The target was Exosporium protein C from Bacillales.

Target sequence: MATLVTGPIENNISGGSRPTQQVSIQIVNSDPTNTSTVLIQGYVLNRTRALYVLQSVSLNPGQVFSQMYFADLNGFEFVFTTSGTAANSTEVSVWGKSSSGQLVTAHRIVLHELTTTAT

Starting antibody Fv, with heavy (HC) and light (LC) chains each numbered sequentially: VH: QVQLVQSGAEVRKPGASVTVSCKTSGYITVESNVVWVRQAPGQGLEWMGVIFLFPPGTYFAQKFKGRVTLTRDTSTSTVFMELSSLRSDDTAIYYCARPPSSDDDDYTGNALAFWGQGTLVTVSS VL: DIVMTQSPLSLPVTPGEAASISCRSSQSLLYRDGNNELDWYLQKPGQSPQLLIYLASNRFTGVPHRFSGSGSGTEFTLKISRVEAEDVGVYYCMQSLLTPTFGQGTKVEIK

Modelled complex:
Amino acid sequence: MATLVTGPIENNISGGSRPTQQVSIQIVNSDPTNTSTVLIQGYVLNRTRALYVLQSVSLNPGQVFSQMYFADLNGFEFVFTTSGTAANSTEVSVWGKSSSGQLVTAHRIVLHELTTTAT
Amino acid sequence: QVQLVQSGAEVRKPGASVTVSCKTSGYITVESNVVWVRQAPGQGLEWMGVIFLFPPGTYFAQKFKGRVTLTRDTSTSTVFMELSSLRSDDTAIYYCARPPSSDDDDYTGNALAFWGQGTLVTVSS
Amino acid sequence: DIVMTQSPLSLPVTPGEAASISCRSSQSLLYRDGNNELDWYLQKPGQSPQLLIYLASNRFTGVPHRFSGSGSGTEFTLKISRVEAEDVGVYYCMQSLLTPTFGQGTKVEIK
Repeated sequence: MATLVTGPIENNISGGSRPTQQVSIQIVNSDPTNTSTVLIQGYVLNRTRALYVLQSVSLNPGQVFSQMYFADLNGFEFVFTTSGTAANSTEVSVWGKSSSGQLVTAHRIVLHELTTTAT
Repeated sequence: QVQLVQSGAEVRKPGASVTVSCKTSGYITVESNVVWVRQAPGQGLEWMGVIFLFPPGTYFAQKFKGRVTLTRDTSTSTVFMELSSLRSDDTAIYYCARPPSSDDDDYTGNALAFWGQGTLVTVSS
Repeated sequence: DIVMTQSPLSLPVTPGEAASISCRSSQSLLYRDGNNELDWYLQKPGQSPQLLIYLASNRFTGVPHRFSGSGSGTEFTLKISRVEAEDVGVYYCMQSLLTPTFGQGTKVEIK
């Protein structure tokens, strides 16, 4: 079981809009034979840390999961908890997207950032 | 004040479906969610699932996945829980509950500060 | 899923005495912000559950000061410094770090 966190992502209005309007979540199970499960938790950060996304996805060997979530928020955080036999072969990335669909470079989180591993 | 008002008691036969409503108050925000909890006679509390009111989304405990559907009607501020393929062990009191939103005076993290009165669902042949 | 284990399951008390209820989780409930995602509820006979303690140690609005919560990680305790007749009922812990789960409940009754 492993936990990847983005940590708090600041996304206040700049130049008339929030830089990130949606987040793109990418998950891949690279294990050749085993499955994994990822619990996805999204939080809005507005005085409190309030859950607004809760989803579980099971990934077969080699399977890819892709999902967009609403992120037009002053602050947000995503937490990914991987479990199952292929947990250590399951990678997650988070990509901020603008209203035009452009990547928001500052809001890119890859596997080796802010990871807390439970063993 | 925040109030959660549930529909009245229901009796169903095994194999049927039941729908319980929960009328909510207050605004819909990204923080608004409604949780469903049940309690069989003489038993403890069991978390069933959650519906997020804006943006919409649902998630269910594994035990109930495939049998529970959560929906909402924003025009009436009402959430609906439908349980299908009923069995006798689904006889329980069903509660809706929610945490406060950022617009409420109370902060409790994700703790369930507000509860409906409960709805008894009886499944008997 | 995170398993929550309460003890004792039944707790007869004499009015005016202290009471202590334990809750243990199968994994740490401590989040990186320093909060433990553990709450306590009381269900009085014939009533809906009511929130007592949130984030392990914070009393909800209107909860008497005789109730206190403590603990961190995997071990949590609810204490009632002087039990009153109105405190009878079943006490539940719940974690919300992952998919929420309740403990089995602790029935507190006056002896």

Every structure and outcome here was computed by structure prediction, and none was measured in an experiment.

## Round 1

The combination of HC T58I, HC D104L and LC L97G was predicted to be very harmful, and no reliable pose emerged. In CDR-L3, LC Leu97 had hydrogen-bonded through its backbone to target Gln41, whereas HC Thr58 only grazed the target and HC Asp104 had no stable contact. Glycine may have loosened that backbone, but the three effects could not be separated.

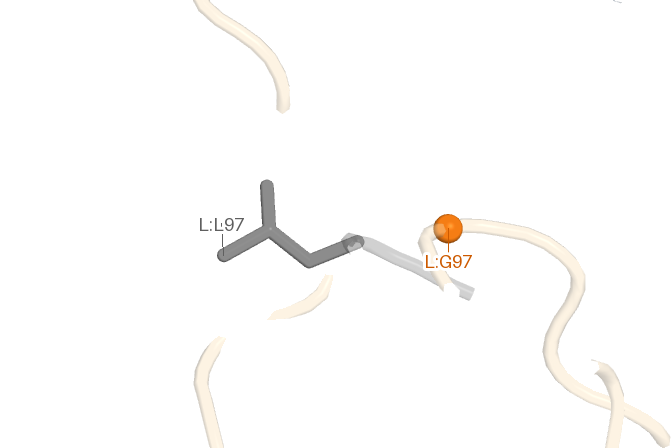
LC L97G, with no target residue near enough to draw; close-ups show old side chains in gray, new ones in orange and target residues in blue. Throughout, dashed lines are the polar contacts of just the one model drawn; the description keeps to bonds found in a majority of the models.

## Round 2

With HC V30T, HC F52Y and LC Y31H, predicted affinity fell steeply, and the antibody could not be placed with confidence. HC Val30 (CDR-H1) had rested against target Val44, Phe70 and Leu73, and HC Phe52 (CDR-H2) against the strand from Leu51 to Leu54. Both mutations brought hydroxyls to largely nonpolar surfaces. LC Tyr31 (CDR-L1) had hydrogen-bonded to target Arg49 and Glu77, which the shorter histidine might not reach.

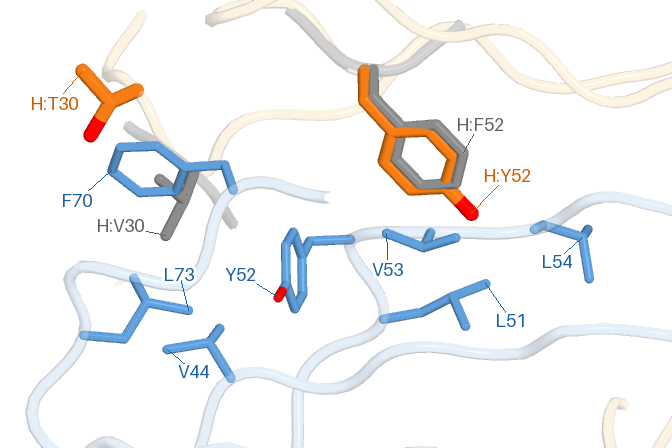
HC F52Y and V30T laid onto the earlier pose, near target Val44, Leu51 to Leu54, Phe70 and Leu73.

## Round 3

HC V50K, LC Q27N and LC Y31K together scored far below the running best, with no dependable pose. HC Val50 and LC Gln27 had only brushed target Leu54 and Met1, respectively. Lysine in place of LC Tyr31 removed a ring that lay against target Arg49, Glu77 and Val79, and may have been repelled by the arginine.

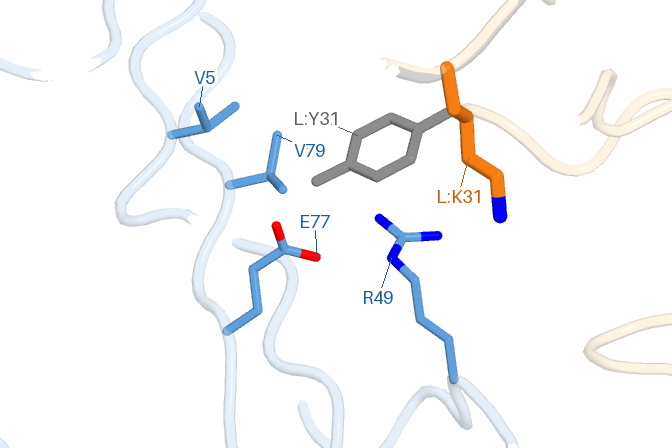
LC Y31K laid onto the earlier pose, with target Val5, Arg49, Glu77 and Val79.

## Round 4

HC Y59L alone was predicted to be strongly harmful. This CDR-H2 tyrosine had spanned target Leu39, Leu54, Gln55 and Ser56, while leucine merely skimmed Leu54. HC Pro55 also lost contact with target Tyr52, and HC Ser102 lost its hydrogen bond to target Asn46. The broad ring apparently covered ground that a smaller side chain could not.

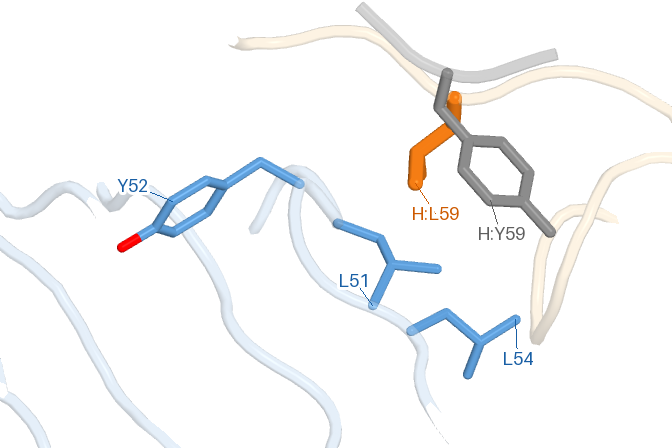
HC Y59L, with the old binder laid onto the new pose, beside target Leu51, Tyr52 and Leu54.

## Round 5

Predicted affinity dropped sharply with HC F52L. The phenylalanine had lain along target Leu51, Tyr52, Val53 and Leu54, and without it no convincing complex was modelled. Since leucine is also hydrophobic, the flat shape of the ring probably mattered.

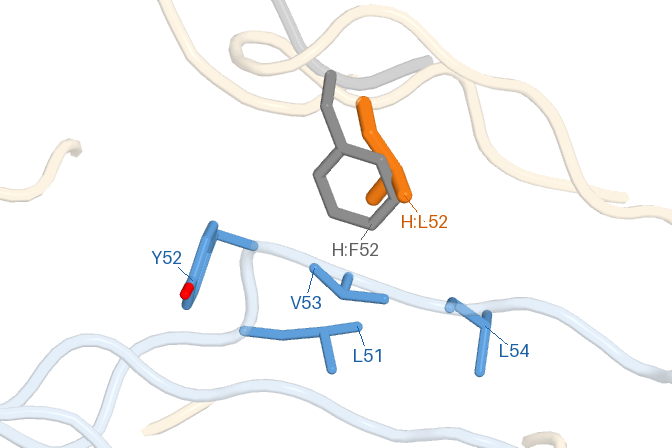
HC F52L beside target Leu51, Tyr52, Val53 and Leu54.

## Round 6

HC F52M was far inferior by the score and also left the pose uncertain. Methionine is long, nonpolar and adaptable, but it seemingly could not replace a rigid ring against the same target strand.

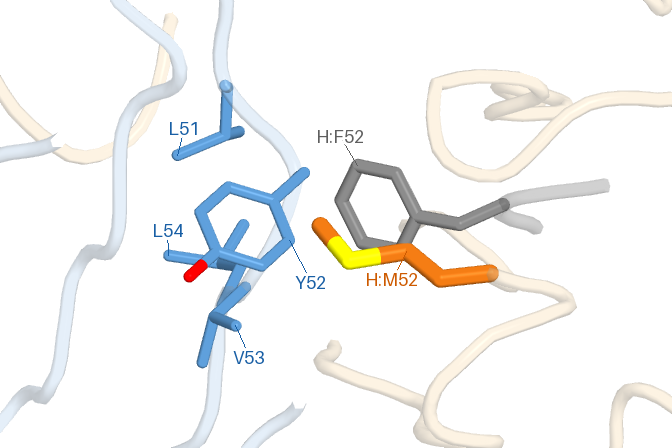
HC F52M next to target residues Leu51 to Leu54.

## Round 7

With HC N110L, predicted affinity rose greatly, and this design became the running best. The CDR-H3 asparagine had hydrogen-bonded to the backbone of target Leu51. Leucine gave up that bond and settled against target Tyr43, while HC Phe54 gained a contact with target Phe70. Burying a polar group costs its bonds to water, so nonpolar packing may have been worth more here than the hydrogen bond.

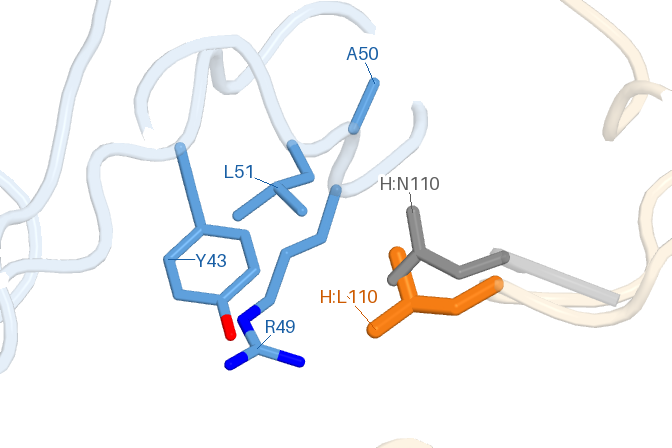
HC N110L among target Tyr43, Arg49, Ala50 and Leu51.

## Round 8

HC F52Y, now tested alone on the running best, was predicted to be very harmful and yielded no trustworthy pose. Tyrosine kept the ring and added only a hydroxyl. That suggested a snug site along target Leu51 to Leu54, with little tolerance for extra length or polarity.

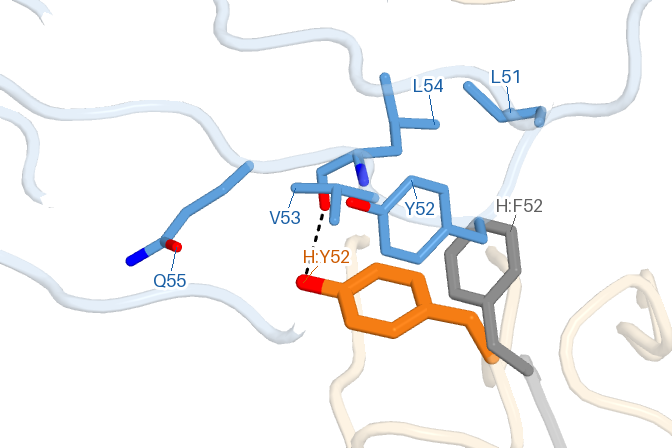
HC F52Y alongside target Leu51 to Gln55.

## Round 9

HC V30D, LC Y31E and LC T99R made a design far inferior by the score, whose pose was unresolved. All three added charge. HC Val30 had been touching target Val44, Tyr52 and Leu73, and LC Thr99 had grazed target Leu39, both poor surroundings for a charged group. Glutamate may also have been repelled by target Glu77, the hydrogen-bond partner of LC Tyr31.

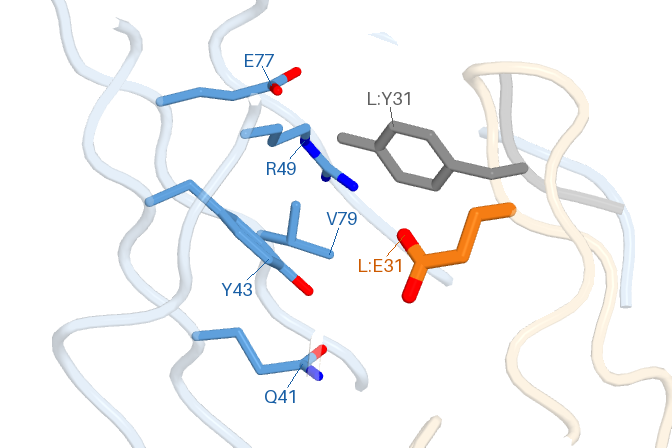
LC Y31E with target Gln41, Tyr43, Arg49, Glu77 and Val79.

## Round 10

Predicted affinity fell a long way with HC F52W, HC F54Y and LC L98H, and no credible pose remained. Tryptophan may have been too bulky for the site of HC Phe52. The other two mutations added polarity where HC Phe54 had met target Phe70 and LC Leu98 had met target Leu39 and Thr81. No single mutation could be blamed.

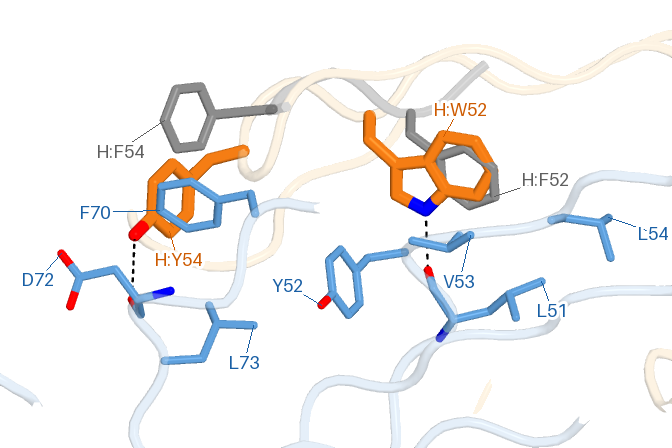
HC F52W and F54Y near target Leu51 to Leu54, Phe70, Asp72 and Leu73.

## Round 11

The set of HC E31L, HC F54W and LC Y31F was predicted to be markedly harmful. HC Leu31 touched target Val44 but lacked the glutamate's hydrogen bond to Asn46, and HC Trp54 found no lasting contact. LC Phe31 stayed against target Arg49 and Val79 but had no hydroxyl to offer Glu77. HC Val30 also slipped off target Val44 and Tyr52. The lost hydrogen bonds plausibly contributed, though neither was tested alone.

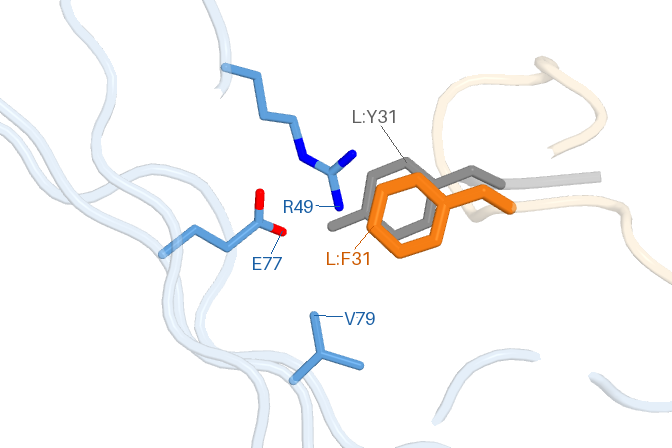
LC Y31F facing target Arg49, Glu77 and Val79.

## Round 12

HC F54L, LC Q27P and LC Y31L scored much lower than the running best and produced no reliable complex. Leucine offered neither the ring nor the hydroxyl that LC Tyr31 had used at target Arg49 and Glu77. Proline could also have distorted CDR-L1, and the role of the smaller side chain at HC 54 was unclear.

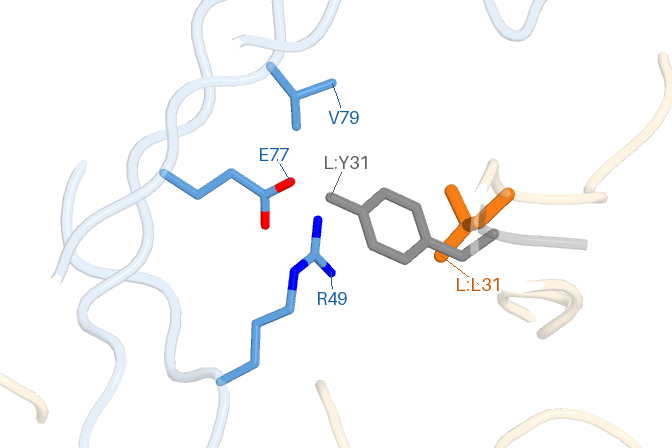
LC Y31L with target Arg49, Glu77 and Val79.

## Round 13

HC Y59G lowered predicted affinity. Only a faint contact with target Leu54 survived from the tyrosine's patch, and HC Val30 lost target Tyr52 and Leu73. A new hydrogen bond from HC Lys65 to the backbone of target Ser56 evidently did not compensate. As with leucine, removing the ring disturbed distant contacts, suggesting that it steadied the whole pose.

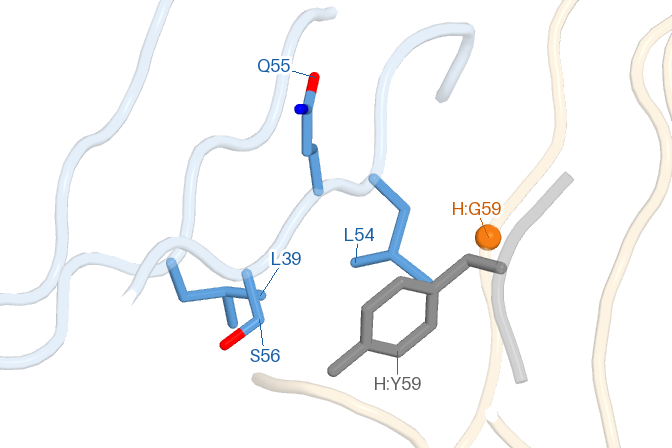
HC Y59G beside target Leu39, Leu54, Gln55 and Ser56.

## Round 14

HC F54K was predicted to be harmless but no better, so it was not kept. The CDR-H2 phenylalanine had leaned on target Phe70, whereas lysine made no stable contact. That ring contact therefore seemed dispensable, and was probably not the main source of the gain in round 7.

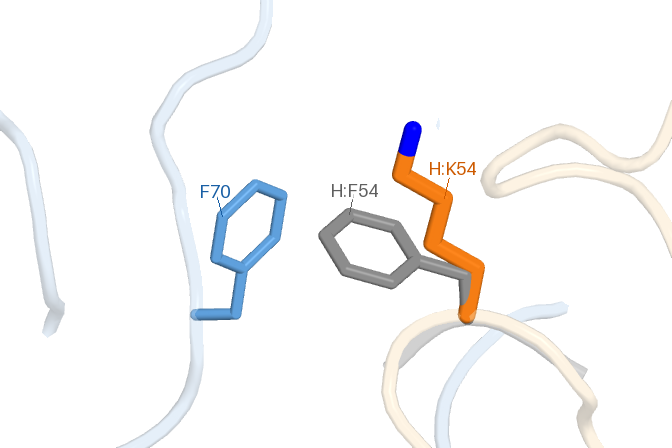
HC F54K near target Phe70.

## Round 15

With HC F52L, LC R32K and LC L98T, predicted affinity dropped steeply and the pose became uncertain. LC Arg32 had touched target Val5 and formed a salt bridge with Glu77, and threonine offered less nonpolar surface than LC Leu98. Because HC F52L had been very damaging alone, the result said little about either LC mutation.

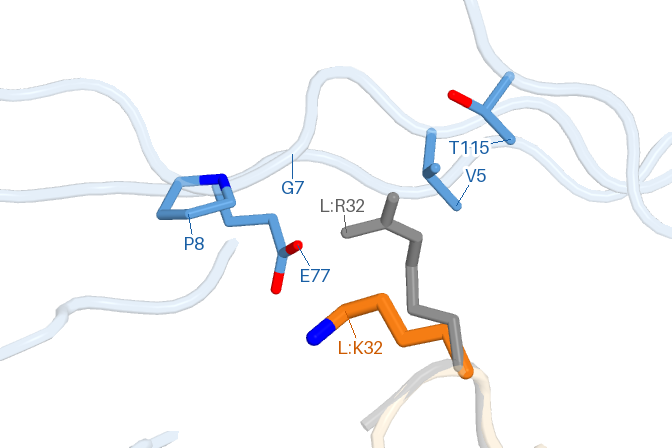
LC R32K laid onto the earlier pose, with target Val5, Gly7, Pro8, Glu77 and Thr115.

## Round 16

HC P100A, HC D105E and LC T99V were jointly predicted to be helpful, and all three entered the running best. In CDR-L3, valine packed against target Leu39, which threonine had only grazed. Trading a hydroxyl for a methyl plausibly suited that nonpolar neighbor. Neither CDR-H3 position held a stable contact before or after, but they could have altered the loop, so the credit could not be assigned. The gain came despite the loss of the salt bridge between LC Arg32 and target Glu77.

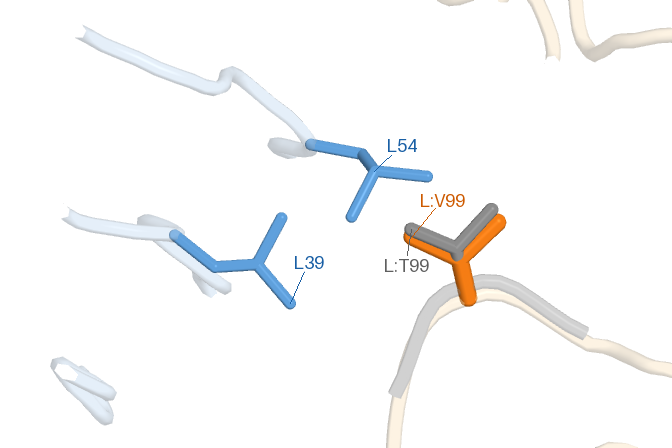
LC T99V beside target Leu39 and Leu54.

## Round 17

HC V30M was inferior by the score. Valine had fitted among target Val44, Tyr52 and Leu73, whereas methionine contacted Phe70 instead, and HC Glu31 lost its hydrogen bond to target Asn46. The longer side chain probably shifted CDR-H1 out of position.

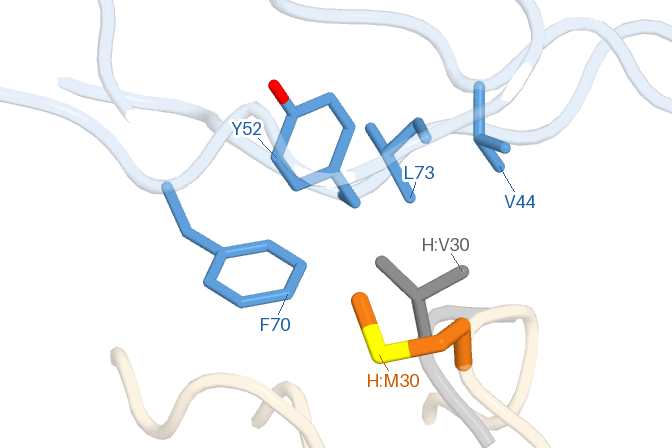
HC V30M among target Val44, Tyr52, Phe70 and Leu73.

## The overall best

The best design came from round 16 and carried HC P100A, D105E and N110L with LC T99V. Its predicted affinity was far above that of the start, and its interface was modelled with confidence.

Final sequence: VH: QVQLVQSGAEVRKPGASVTVSCKTSGYITVESNVVWVRQAPGQGLEWMGVIFLFPPGTYFAQKFKGRVTLTRDTSTSTVFMELSSLRSDDTAIYYCARPASSDDEDYTGLALAFWGQGTLVTVSS VL: DIVMTQSPLSLPVTPGEAASISCRSSQSLLYRDGNNELDWYLQKPGQSPQLLIYLASNRFTGVPHRFSGSGSGTEFTLKISRVEAEDVGVYYCMQSLLVPTFGQGTKVEIK

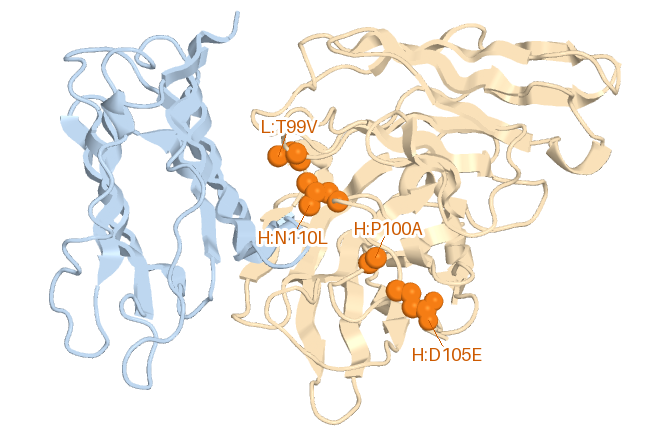
The final complex, with the target in pale blue, the binder in pale orange and side chains that differ from the start as orange spheres.

## What the predictions favored

The predictions favored close-fitting, mostly nonpolar side chains on the target's strands. Single mutations gave the firmest evidence: phenylalanine at HC 52 along target Leu51 to Leu54, tyrosine at HC 59 across target Leu39 and Leu54 to Ser56, leucine at HC 110 against target Tyr43 and Ala50, and compact valine at HC 30.

Support for the other positions came from combined mutations and modelled contacts. These pointed to LC Leu98 and Val99 on target Leu39, and to LC Tyr31, with both ring and hydroxyl, at target Arg49, Glu77 and Val79. The polar links retained included HC Glu31 to target Asn46, LC Glu37 to target Arg49, and the backbone of LC Leu97 to target Gln41.

HC 54 tolerated lysine, but the predictions argued against replacing HC Phe52, even conservatively, shrinking HC Tyr59 or lengthening HC Val30. Less certainly, they also disfavored changing LC Tyr31 or placing charge on the tightly packed nonpolar patches.